# Substitutions in a nanobody against a Pseudomonas imine deaminase

The target is a reactive intermediate/imine deaminase from Pseudomonas, possibly a single domain of the protein.

Target sequence: MAGNQTGAIQLISTANAAAPGGHYAQAVVHQGVLYVSGQLPIRADGVHSADQSFEVQAAIALDNLVAILGAAGRSTRDLLKVTVYVAGIEHWPAFDQIYARYLGEHRPARAVVPVPALHHGYLIEIEAMALATG

Starting nanobody (VHH): QVQLVESGGGLVQVGGSLRLSCVVSGSKENLLGMGWYRQAPGKRREMVADILFGLIIIYAGSVKGRFTISRDNAKKTSYLQMNNVKPEDTGVYYCRLTVDEQYWGQGTQVTVSS

Here is the predicted structure of the unmutated complex.
């Protein structure tokens, strides 16, 4: 019986964002909502950026988010909720400026949460929810 | 509506130079990020140079010091100046524009001959 791909949960995958580093999908869709897994600043070609500035890391993480939204037929205008984890509250002002450039006029719900550490010594990780195409 | 057209590819000798151009048409008001990527035969597409959120320029390690990305906002054009090219620079070069979505050009072939 080959019905697993048409079940209640659709998986989203794109070569234009970092491949999953573990047992998770880049994103899933269920009941009109896209759930995007936490994006670390790893480039789609697998190159790590943990030695780069916070600004570079934030941009790479956001680029991954935009690519995954695109794979689901969506854009940043479809974001509902964005949760951002930063390794150091001192990064909040730089993040806010960069984030605003990506979002333009759109203002989804948001939390920016300082954490003690992130995988591979990264300074930022971003997860999100968005509208999805049914 | 948004279209990216690369040009300037072709055959170039090892150690030579080539300038690629990417013209954006039908674009929105702001150009957030322009970048150049390449794909060699049998390899994944990789970043070559990127202008992150319109401000920060980064390069792949393999091209740093040899390639320069720039843009002309009035012409909505990005440039990739390729100097001192090597055989490993052979591939299809794509420009990418990131605004609220990612847009890609169709690519232009660069072939480095010895």

Numbering runs sequentially along each chain and follows no antibody scheme. The target site is a mostly helical surface, with nonpolar V56, A59, V66, A67 and I98 among charged E55, D63, R77 and R101, bordered by loop residues such as N16 and R43. The nanobody meets it mainly through CDR2 and CDR3.

All structures and outcomes here come from computation, with no laboratory measurement behind them. Each candidate is built from and compared with the baseline, the best design so far.

## 1. Position 58

Predicted binding after I to E at position 58 remains comparable. In CDR2, I58 rests against target V56, whereas glutamate only grazes target R43, Q52 and V56. Elsewhere, binder Q102 gains a hydrogen bond to the backbone of target D63, and binder R44 loses one to target A44. The isoleucine contact appears dispensable, but the baseline stays.

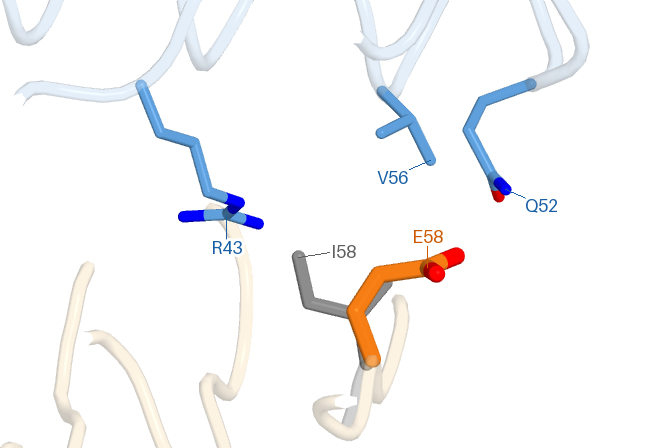
I to E at position 58 near target R43, Q52 and V56, with the old side chain gray, the new one orange and target residues blue. Each close-up shows one of several predicted models, with close polar atoms joined by dashes; the text goes by what most predictions agree on, which may be fewer bonds.

## 2. Position 53

If F to E at position 53 is introduced, the predicted verdict for binding is impairment. This CDR2 phenylalanine lies against target E55, A59, I98 and R101, and the glutamate variant cannot be placed reliably. A negative charge beside nonpolar residues and target E55 is plausibly unfavorable, despite the nearby arginine. F53 is kept.

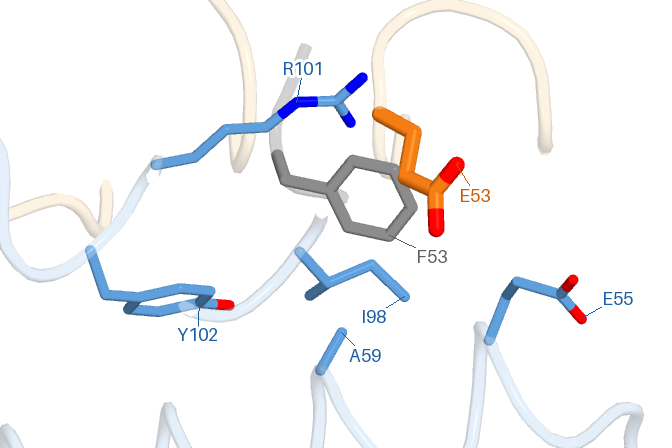
F to E at position 53, with target E55, A59, I98, R101 and Y102.

## 3. Positions 55, 98, 100 and 102

If L to I at position 55, T to V at 98, D to P at 100 and Q to L at 102 are made, the nanobody is expected to bind better.

In CDR2, I55 touches target R101 as leucine did. In CDR3, V98 settles against target D63 and V66, which threonine only skimmed. P100 gives up aspartate's salt bridge to target R77 and its contact with S75, but leans on R77 and preserves the backbone hydrogen bond with target T76. L102 reaches target N16 as well as A67.

Binder V99 and W104 gain contacts with target Y102 and N16, respectively. Binder L32 loses target Y102, E46 loses target D45, and D50 loses its salt bridge to target R43. Closer nonpolar packing along CDR3 may outweigh these losses, though no single substitution can be credited. All four enter the baseline.

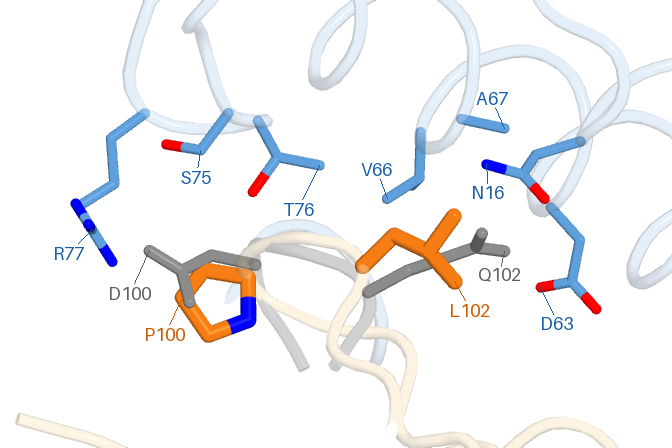
D to P at position 100 and Q to L at 102, with target N16, V66, A67, T76 and R77.

## 4. Positions 30 and 32

Predicted binding after N to S at position 30 and L to S at 32 deteriorates sharply. In CDR1, position 30 has no stable target contact with either residue. S32 loses leucine's contact with target R101, and binder I55 loses the same partner. The leucine may help support the packing around that arginine, although the two substitutions are not separated here. Neither is kept.

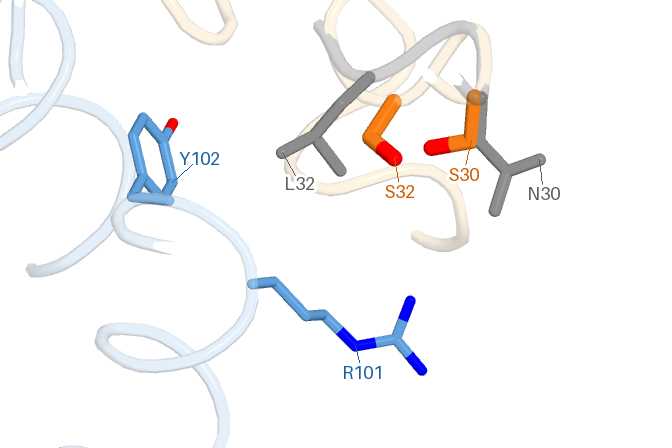
L to S at position 32 and N to S at 30, with target R101 and Y102.

## 5. Position 102

If L to I at position 102 is introduced, the predicted verdict is severe impairment. Leucine touches target N16 and A67, while isoleucine touches V66 and A67. Binder V99 also parts from target Y102, and binder W104 from target N16. The side chains are equal in size, so isoleucine's branching next to the backbone may disturb how CDR3 sits. L102 stays.

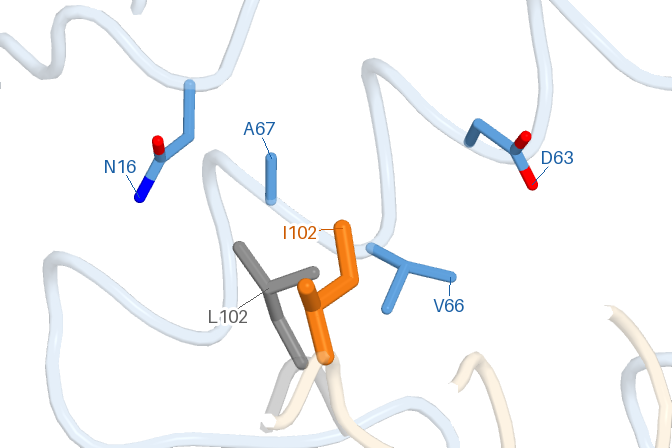
L to I at position 102, with target N16, D63, V66 and A67.

## 6. Position 31

If L to E at position 31 is made, the nanobody is expected to bind worse. Neither side chain at this CDR1 position holds a lasting contact with the target, so the contacts do not explain the result. The baseline is unchanged.

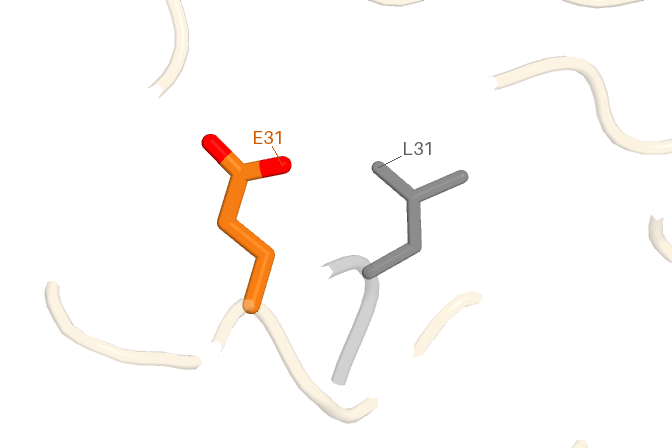
L to E at position 31, with no target residue close enough to be drawn.

## 7. Positions 96 and 102

Computed binding after R to H at position 96 and L to A at 102 deteriorates greatly, and no dependable pose emerges. In the baseline CDR3, R96 forms a salt bridge with target D63, and L102 covers target N16 and A67. Histidine is shorter than arginine and mostly neutral, while alanine offers little packing surface. Either could be responsible, and both are dropped.

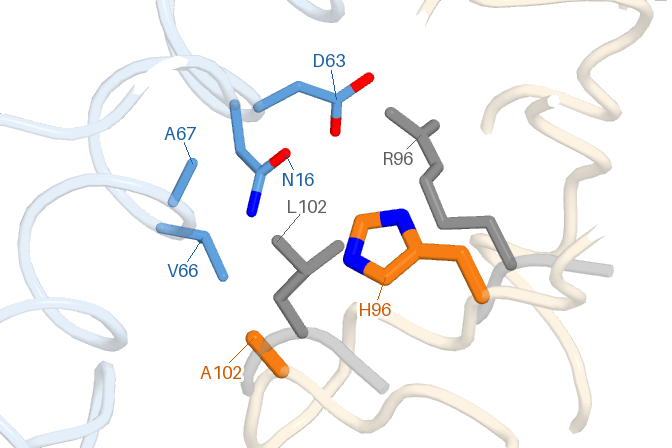
L to A at position 102 and R to H at 96, with target N16, D63, V66 and A67.

## 8. Positions 58, 99, 100 and 102

If I to W at position 58, V to F at 99, P to N at 100 and L to T at 102 are introduced, the predicted verdict is major impairment.

W58 lies against target R43 and Q52, where isoleucine only brushed V56, and binder D50 regains its salt bridge to target R43 and clears target D63. CDR3, however, loosens. F99 exchanges valine's packing with target Y102 for glancing contacts, and N100 keeps the backbone bond to target T76 but loses R77. T102 merely skims target V66 and A67, and binder W104 leaves target N16. The CDR3 losses probably outweigh the gains, and the baseline stands.

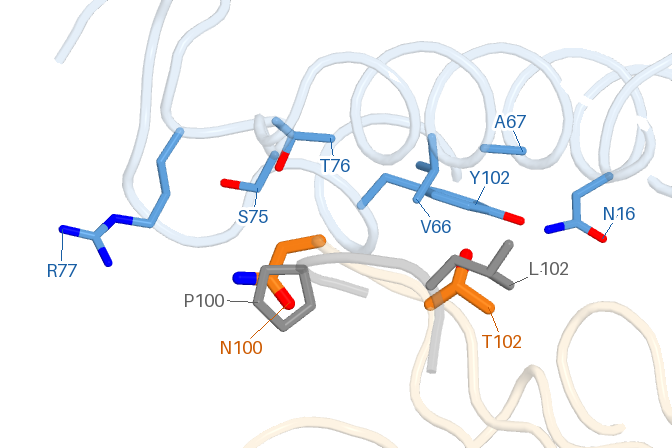
P to N at position 100 and L to T at 102, with target N16, V66, A67, T76 and R77.

## 9. Position 99

If V to F at position 99 is made alone, the nanobody is expected to bind much worse. Valine fits against target Y102, but the phenylalanine variant has no trustworthy placement. The ring may be too bulky here, which could also account for part of candidate 8's decline. V99 remains.

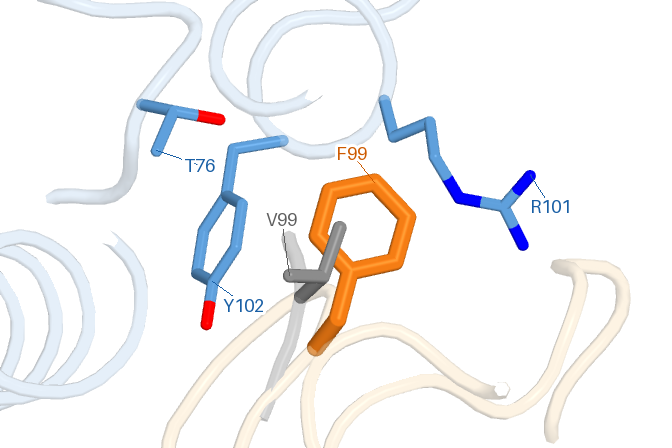
V to F at position 99, with target T76, R101 and Y102.

## 10. Positions 52, 53, 58 and 102

Predicted binding after L to I at position 52, F to P at 53, I to E at 58 and L to I at 102 deteriorates heavily, leaving the pose uncertain. In the baseline, L52 contacts target V56 and A59. F53 contacts target E55, A59, I98 and Y102, and its backbone hydrogen-bonds to target R101. Proline could distort this turn, but I102 was already very costly alone, so the cause is unresolved. Nothing is carried forward.

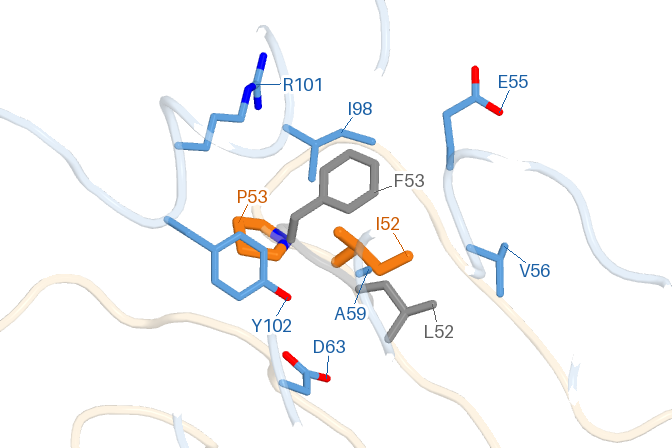
F to P at position 53 and L to I at 52, with target E55, V56, A59, I98, R101 and Y102.

## 11. Positions 53 and 102

If F to N at position 53 and L to I at 102 are introduced, the predicted verdict is impairment. N53 loses target E55 and A59, but touches I98, R101 and Y102 and retains the backbone bond. This time I102 keeps both of leucine's partners, while binder I56 loses target V56 and binder E101 loses target S75. The decline is milder than with I102 alone, suggesting that position 53 does not need its ring. The baseline holds.

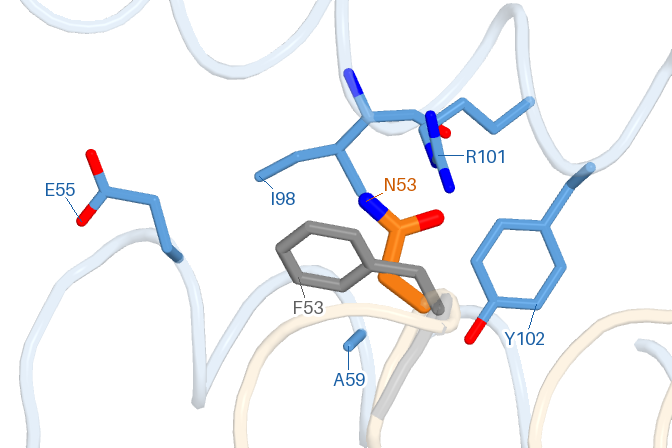
F to N at position 53, with target E55, A59, I98, R101 and Y102.

## 12. Positions 52, 53, 101 and 102

If L to V at position 52, F to L at 53, E to D at 101 and L to P at 102 are made, the nanobody is expected to bind far worse. No credible pose results. Valine and aspartate shorten side chains that reach target V56 and A59 and target S75, respectively, leucine replaces the ring beside target I98, and proline constrains the CDR3 backbone. These effects cannot be separated, and the candidate is set aside.

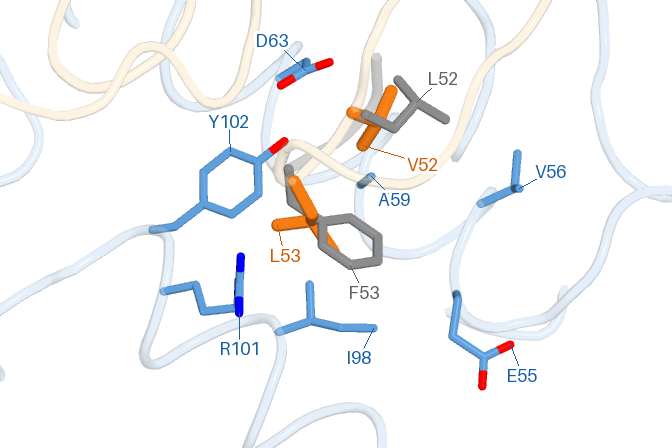
F to L at position 53 and L to V at 52, with target E55, V56, A59, I98, R101 and Y102.

## 13. Position 32

Modelled binding after L to A at position 32 deteriorates. Like serine in candidate 4, alanine fails to maintain the contact with target R101. Since both small residues lose it, leucine's reach seems to matter as well as its nonpolar character. L32 is retained.

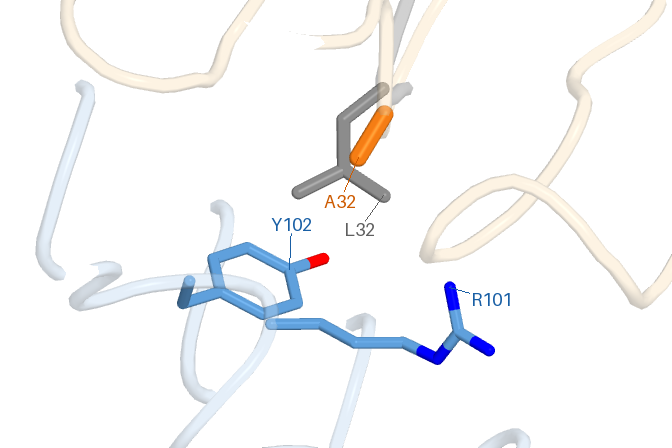
L to A at position 32, with target R101 and Y102.

## 14. Positions 50, 53, 56 and 101

If D to E at position 50, F to W at 53, I to Y at 56 and E to R at 101 are introduced, the predicted verdict is severe impairment. The complex cannot be modelled with confidence. Baseline D50 is already near the like-charged target D63, and I56 lies against target E55 and V56. Enlarging three CDR2 residues may crowd this helix, while arginine reverses the charge beside target S75. None of the four is adopted.

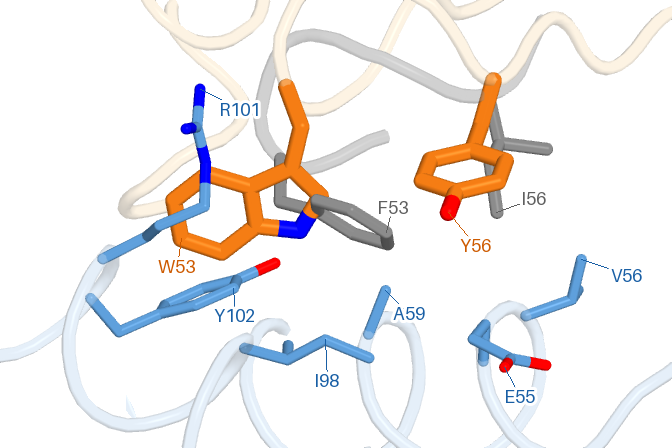
F to W at position 53 and I to Y at 56, laid onto the baseline pose, with target E55, V56, A59, I98, R101 and Y102.

## 15. Position 53

If F to A at position 53 is made, the nanobody is expected to bind better. Alanine gives up target E55 and A59, yet still touches I98 and Y102 and keeps the backbone hydrogen bond to target R101. Its neighbor, binder L52, now reaches target I60 as well. A small, uncharged side chain may let CDR2 seat more closely, without the charge penalty suspected for glutamate. A53 joins the baseline.

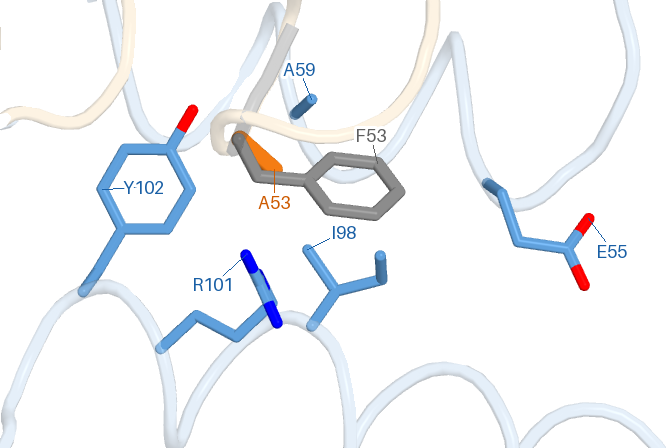
F to A at position 53, with target E55, A59, I98, R101 and Y102.

## 16. Positions 52 and 102

Predicted binding after L to G at position 52 and L to Q at 102 deteriorates steeply, with no reliable pose. Glycine removes the side chain that spans target V56, A59 and I60. Glutamine restores the polar starting residue beside target A67. Weakening nonpolar packing in both loops is a likely cause, though the share of each is unknown. Both leucines stay.

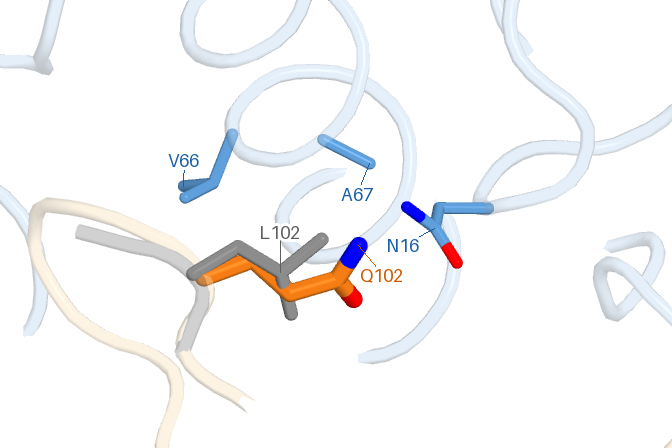
L to Q at position 102, laid onto the baseline pose, with target N16, V66 and A67.

## 17. Position 52

If L to T at position 52 is introduced, the predicted verdict is major impairment. Threonine keeps target A59 but loses V56 and I60. Binder A53 also loses target Y102 and its backbone bond to target R101, while binder I58 gains contact with target V56. Leucine appears both to fill a nonpolar patch and to position the adjacent turn. The baseline keeps it.

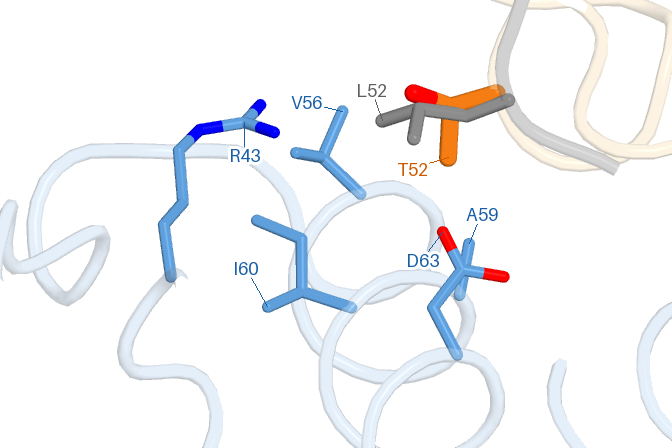
L to T at position 52, with target R43, V56, A59, I60 and D63.

## 18. Positions 31 and 99

If L to E at position 31 and V to G at 99 are made, the nanobody is expected to bind better. Position 31 still has no persistent target contact. G99 loses valine's contact with target Y102 and only brushes V66. Binder I58 gains target V56, and binder L102 loses target N16.

These contacts do not explain the gain. Glycine may give CDR3 room to adjust, consistent with the poor showing of phenylalanine. E31 alone was unfavorable on an earlier baseline, but G99 is never tested alone, so credit stays with the pair. Both are carried forward.

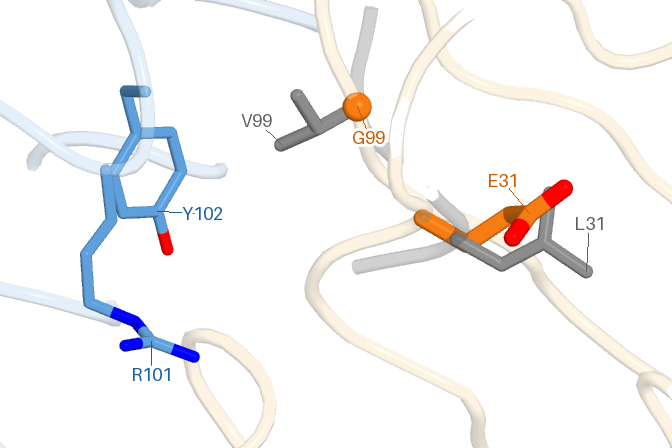
V to G at position 99 and L to E at 31, with target R101 and Y102.

## The resulting design

Candidate 18 is the best overall, with a confidently modelled interface and predicted binding far better than at the start. It carries E31, A53, I55, V98, G99, P100 and L102. Its unchanged CDR1 residue E29 forms a salt bridge with target R77.

Final sequence: QVQLVESGGGLVQVGGSLRLSCVVSGSKENELGMGWYRQAPGKRREMVADILAGIIIIYAGSVKGRFTISRDNAKKTSYLQMNNVKPEDTGVYYCRLVGPELYWGQGTQVTVSS

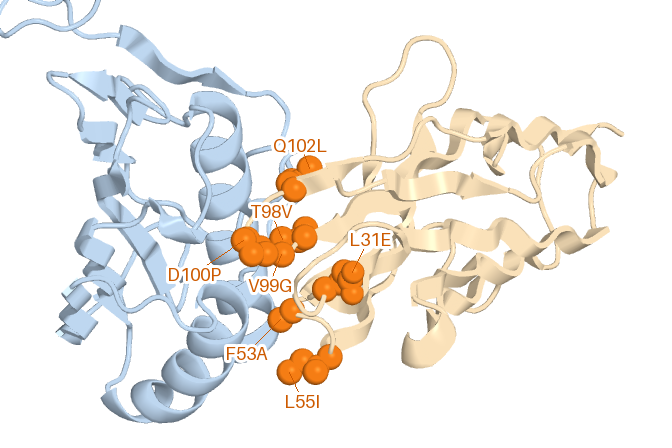
The final complex, with the target pale blue, the binder pale orange and side chains that differ from the start as orange spheres.

## What this target wants from a binder

In CDR2, the predictions favor leucine at position 52 against target V56, A59 and I60, followed by a small, uncharged residue at 53 whose backbone bonds to target R101. Binder I55 and I56 flank this patch. Position 58 tolerates glutamate in the starting design.

In CDR3, they favor leucine at 102 over target A67, together with V98 against target D63 and V66, glycine at 99 (alongside E31), and P100 holding the backbone bond to target T76. The salt bridge from binder R96 to target D63 is present in both the starting and final designs, as is framework M47's contact with target R43 and D45, though neither is tested alone.

The predictions argue against threonine at 52, glutamate at 53, phenylalanine at 99 and isoleucine at 102. They also disfavor shrinking L32, even though it is not among the final design's steady contacts. Overall, they favor well-fitted aliphatic side chains and preserved backbone hydrogen bonds over added bulk.